Q: The target is ribosomal protein L39E from Negativicoccus succinicivorans, possibly just one domain of it: MAGNRDLIDGVSAALYNAFGVPVYTDFQRQNAIFPCFFIERITHGEEQELDRRYWRTNHFDIHYFATRDGVDIDTLELTDIADTMTLVLEYIDVGGALVRGERMEWRETDGVLHFYISYDFHIMRPREKVENMQTLDAKGRVNDGNKEN

The starting design is a 67-residue minibinder: RKRLRRILTRVFKQLREKAVAMAEAENGSDSEIARAIRENDEGLFAFMREYMPRKHRILRKLRRRAQ

How does it sit?

A: The structures and shifts in binding described here all come from computation, not measurement. On binder helix 1, Ile7, Val11 and Gln14 rest against the target's Phe19, Val88 and Asn17. On helix 4, Ile58, Leu59 and Leu62 cover the target helix running from Asp80 to Leu87. The binder's Arg3, Lys55, Lys61 and Arg65 form salt bridges.

Q: Does Q14I weaken or strengthen the association with the target?

A: It strengthens it greatly in the prediction, and becomes the template, the design that further changes build on. Binder Gln14 hydrogen-bonds to the backbone of target Asn17. Isoleucine gives up that bond but lies against both Asn17 and Ala18, suggesting that nonpolar packing matters more here.

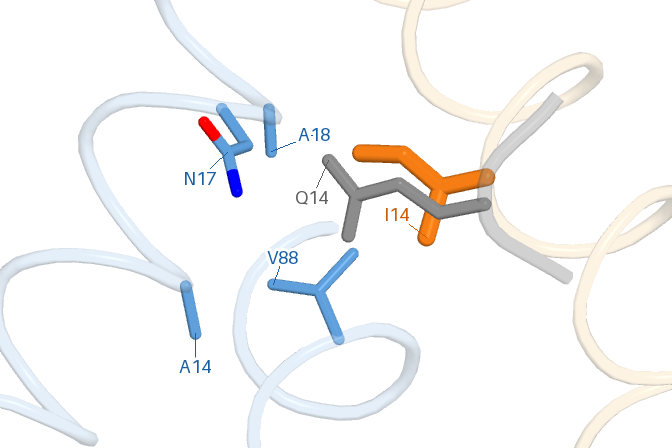
Q14I, with the old side chain gray, the new one orange, and target Ala14, Asn17, Ala18 and Val88 blue. The close-ups each come from a single predicted structure, whose polar contacts are dashed; the discussion ignores those that don't recur across predictions.

Q: Would L62H help or hurt the interaction?

A: It is predicted to hurt badly. Binder Leu62 sits against target Asp80, Asp83 and Thr84, whereas the histidine variant cannot be placed reliably. A flat, polar ring may fit poorly there.

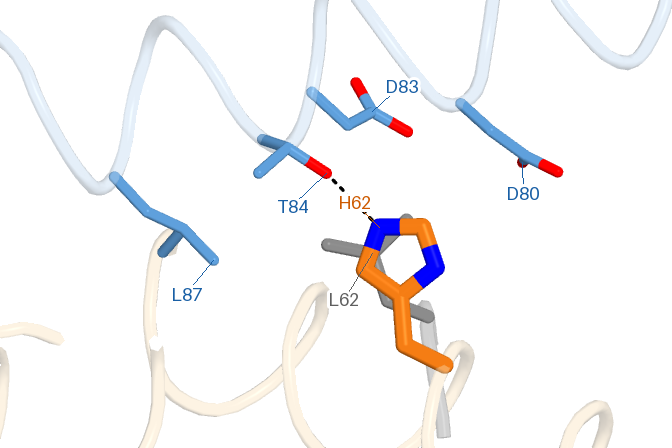
L62H beside target Asp80, Asp83, Thr84 and Leu87.

Q: Is the L62K variant a stronger binder?

A: No, it is computed to be far weaker, with no dependable placement, so Leu62 stays. Despite the target's nearby aspartates, this spot seems to need leucine's packing more than a positive charge.

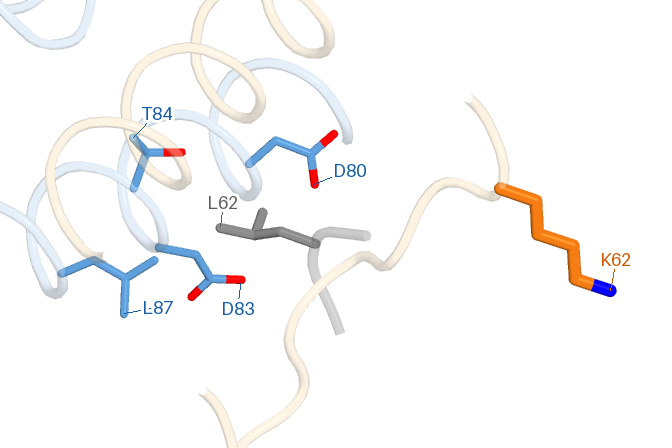
L62K laid onto the template's pose, near target Asp80, Asp83, Thr84 and Leu87.

Q: Does R3H weaken or strengthen binding?

A: Neither, as modelled, so the template stands. Binder Arg3 pairs with target Glu77, while histidine finds no lasting partner. That salt bridge apparently adds little.

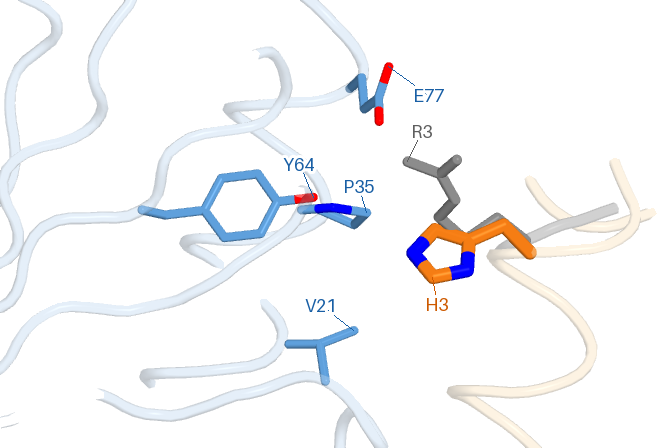
R3H with target Pro35, Tyr64 and Glu77.

Q: Would V11W+I58L help or hurt?

A: Hurt, by a large predicted margin. In the template, Val11 meets target Val88, and Ile58 meets target Asp83, Thr86 and Leu87. The variant's position is uncertain. Tryptophan may be too bulky, but this step cannot separate the two changes.

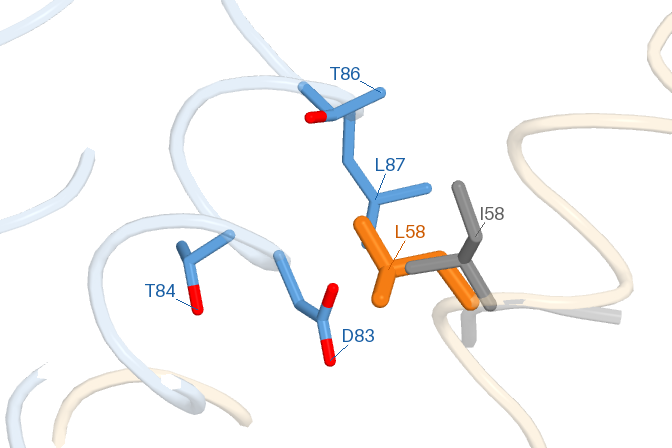
I58L laid onto the template's pose, near target Asp83, Thr86 and Leu87.

Q: Is R10Q+L59F a stronger binder?

A: No, it is expected to be weaker. Binder Arg10 touches target Ala18 and hydrogen-bonds to the Asn17 backbone; glutamine only grazes them. Binder Phe59 keeps leucine's contact with target Leu87, but neighboring Ile58 loses target Thr86. Either change could be responsible, and neither is kept.

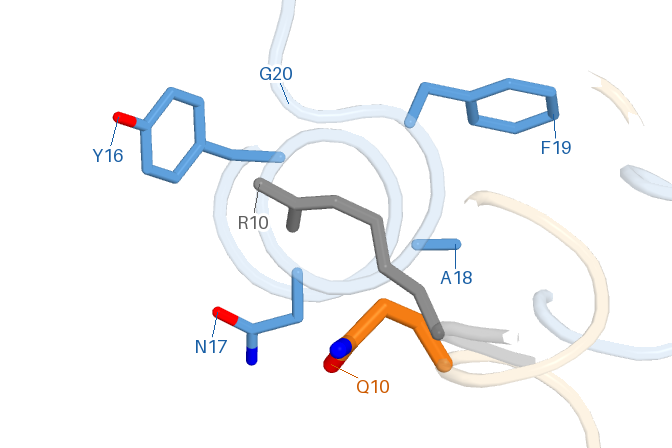
R10Q beside target Tyr16, Asn17 and Ala18.

Q: Does R10Q+K55Q weaken or strengthen the association?

A: It does neither in the prediction, and is set aside. Binder Gln10 still touches target Ala18, while Gln55 replaces lysine's salt bridge to target Glu90 with a hydrogen bond. Elsewhere some packing is gained and some lost. Neither positive charge looks essential.

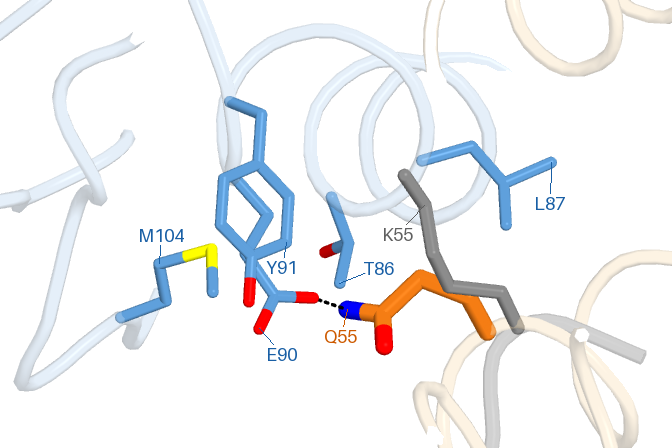
K55Q with target Thr86, Leu87, Glu90 and Tyr91.

Q: Would K18I+F45L help or hurt?

A: It is predicted to help, and both changes enter the template. Binder Lys18 hydrogen-bonds to the backbone of target Tyr91; isoleucine instead packs against that residue, and binder Ile14 gains target Val88. Binder position 45, on helix 3, has no steady contact before or after. The new packing is a plausible cause, though an indirect effect of F45L remains possible.

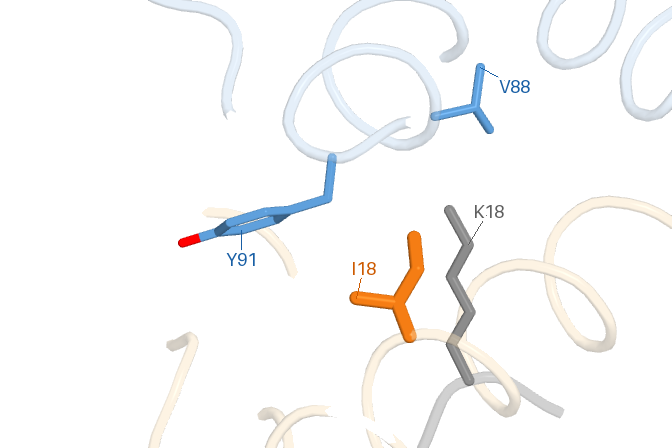
K18I beside target Val88 and Tyr91.

Q: Is the A21F variant a stronger binder?

A: No, its modelled binding is about the same, so Ala21 stays. The binder's alanine only brushes target Leu98, and phenylalanine settles against it. An added hydrophobic contact does not always pay.

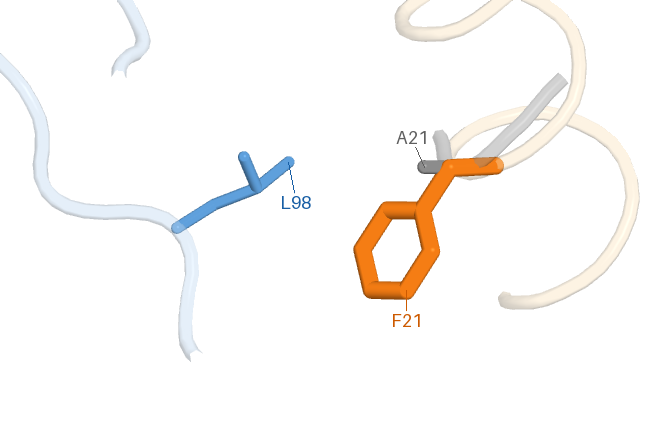
A21F beside target Leu98.

Q: Does R10N+K55L weaken or strengthen binding?

A: It strengthens predicted binding, giving a new template. Binder Asn10 hydrogen-bonds to the target backbone at Ala18, where arginine uses Tyr16 and Asn17. Binder Leu55 spreads across target Thr86, Leu87, Glu90 and Tyr91, while binder Arg54 takes over the salt bridge to Glu90. The binder's Met52 also reaches Tyr91, and its Val11 reaches Leu87. The pair seems to add packing while preserving a charge interaction, but neither change can be credited alone.

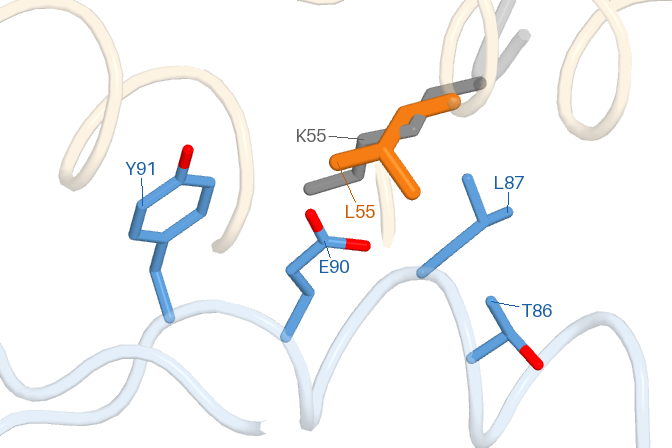
K55L among target Thr86, Leu87, Glu90 and Tyr91.

Q: Would N10H help or hurt?

A: Neither, really, by the prediction, so Asn10 remains. Histidine stays against target Ala18 without the backbone hydrogen bond, which suggests that bond is dispensable.

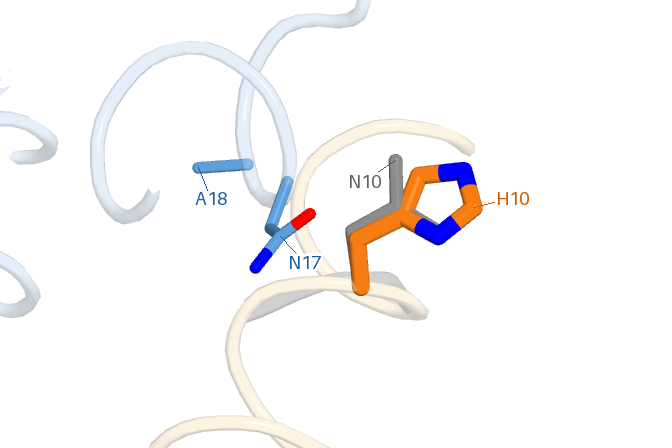
N10H beside target Asn17 and Ala18.

Q: Is I14Y+R54Q a stronger binder?

A: No, it is computed to be weaker. Binder Tyr14 keeps target Val88 and hydrogen-bonds to the backbone there and at Tyr91, but gives up isoleucine's contacts with target Asn17 and Ala18. Binder Gln54 loses the bridge to target Glu90. Either loss might outweigh the new bonds.

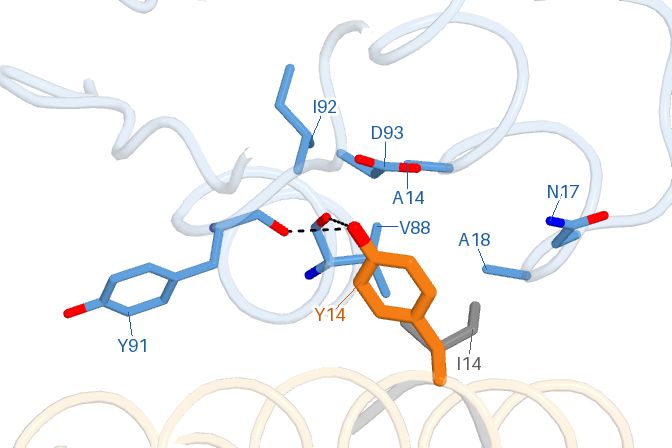
I14Y with target Asn17, Ala18, Val88 and Tyr91.

Q: Does E32P+R54E weaken or strengthen the association?

A: It weakens it sharply in the prediction, leaving no trustworthy arrangement. Glutamate at binder position 54 could repel target Glu90, arginine's former partner. Binder Glu32 has no steady target contact, but proline could disrupt helix 2. The blame cannot be divided.

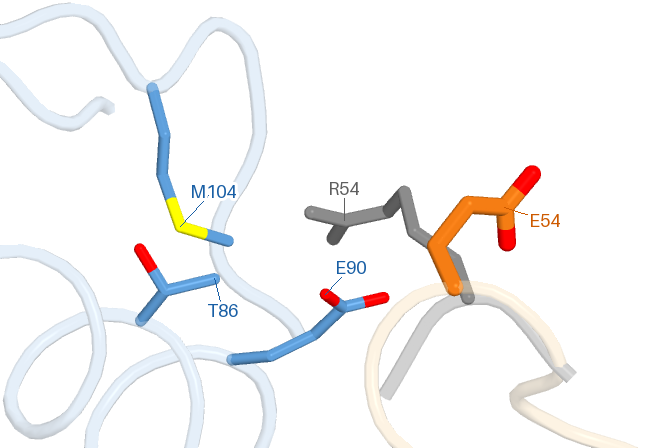
R54E laid onto the template's pose, near target Thr86, Glu90 and Met104.

Q: Would L59W+L62R help or hurt?

A: It is expected to hurt greatly. Binder Trp59 loses leucine's hold on target Leu87. Binder Arg62 forms a salt bridge with target Asp80 but leaves Asp83 and Thr84, and binder Arg65 no longer packs against Asp80. The new charge pair apparently cannot replace the fit of the leucines.

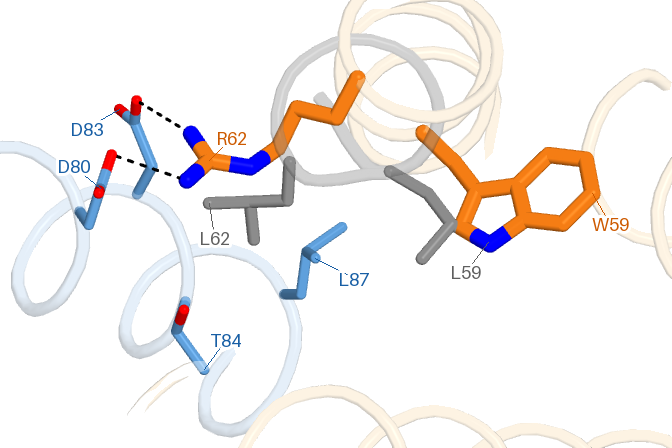
L59W+L62R with target Asp80, Asp83, Thr84 and Leu87.

Q: Is I18L+N40S a stronger binder?

A: No, it is predicted to bind about as well, and the template is unchanged. Binder Leu18 keeps target Tyr91 and adds Leu98, while position 40, in a binder loop, makes no lasting contact either way. Both aliphatic side chains seem acceptable at 18.

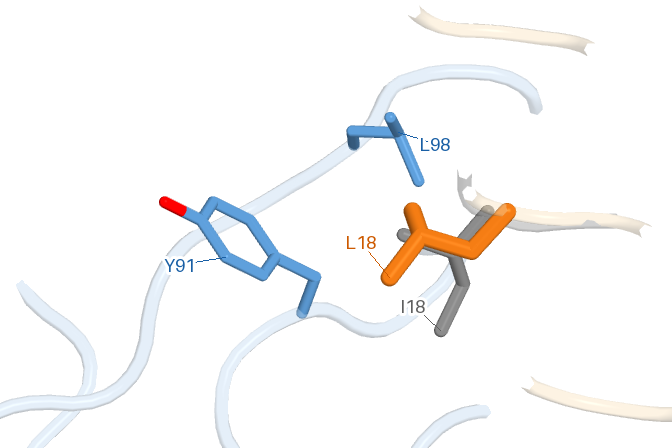
I18L beside target Tyr91 and Leu98.

Q: Does K61Y weaken or strengthen binding?

A: Neither, as computed, so Lys61 stays. Tyrosine drops the salt bridge to target Asp83 and only skims that residue and Asp80, so this bridge also appears to matter little.

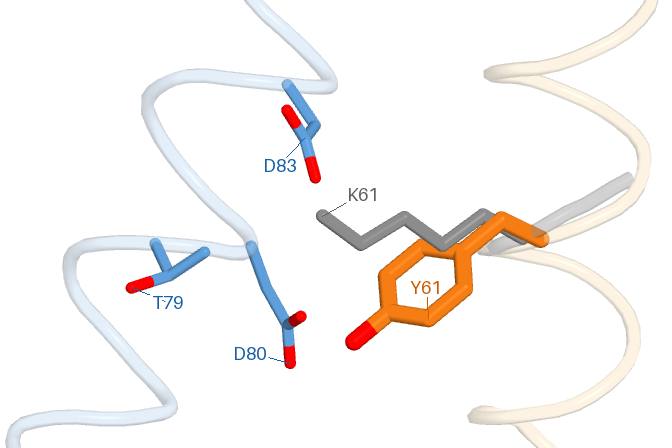
K61Y near target Thr79, Asp80 and Asp83.

Q: Would N10V help or hurt?

A: Hurt, and severely, in the prediction. Valine still touches target Ala18 but loses the backbone hydrogen bond, and binder Ile14 slips off target Val88. Histidine lacks that bond at no evident cost, so its loss is not explanation enough. Perhaps valine, branching close to the backbone, unsettles helix 1 or its seating.

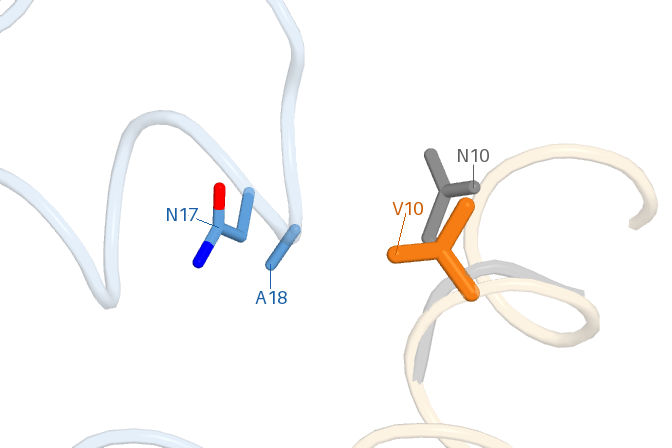
N10V beside target Asn17 and Ala18.

Q: Which design is best overall?

A: The template carrying R10N+Q14I+K18I+F45L+K55L, which has a confidently modelled interface and is predicted to bind far better than the start: RKRLRRILTNVFKILREIAVAMAEAENGSDSEIARAIRENDEGLLAFMREYMPRLHRILRKLRRRAQ

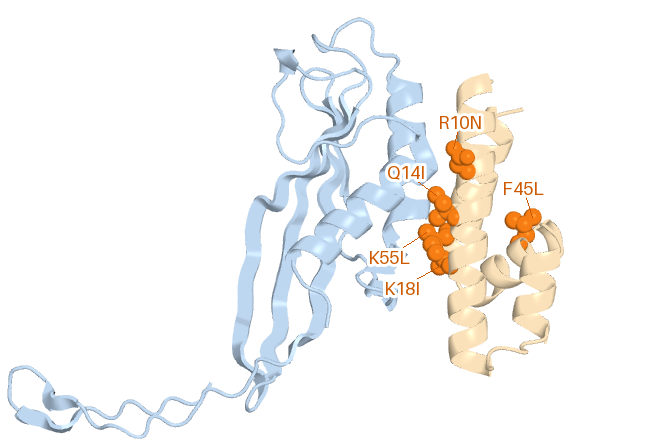
The final complex, with the target pale blue, the binder pale orange, and side chains that differ from the start as orange spheres.

Q: What does this target want from a binder?

A: The predictions favor medium-sized aliphatic side chains on helices 1 and 4. The clearest cases are binder Ile14, against target Asn17, Ala18 and Val88, and binder Leu62, against target Asp80, Asp83 and Thr84. Paired changes support binder Ile18 and Leu55 around target Tyr91, and keeping Val11, Ile58 and Leu59 around target Leu87.

They also favor a polar residue such as asparagine or histidine at binder position 10, and possibly Arg54 opposite target Glu90. The salt bridges from binder positions 3 and 61 each look optional. They disfavor valine at 10 and histidine or a positive charge at 62, however acidic its surroundings. Large aromatics at 11, 14 and 59 also look risky, though each appears only alongside another change.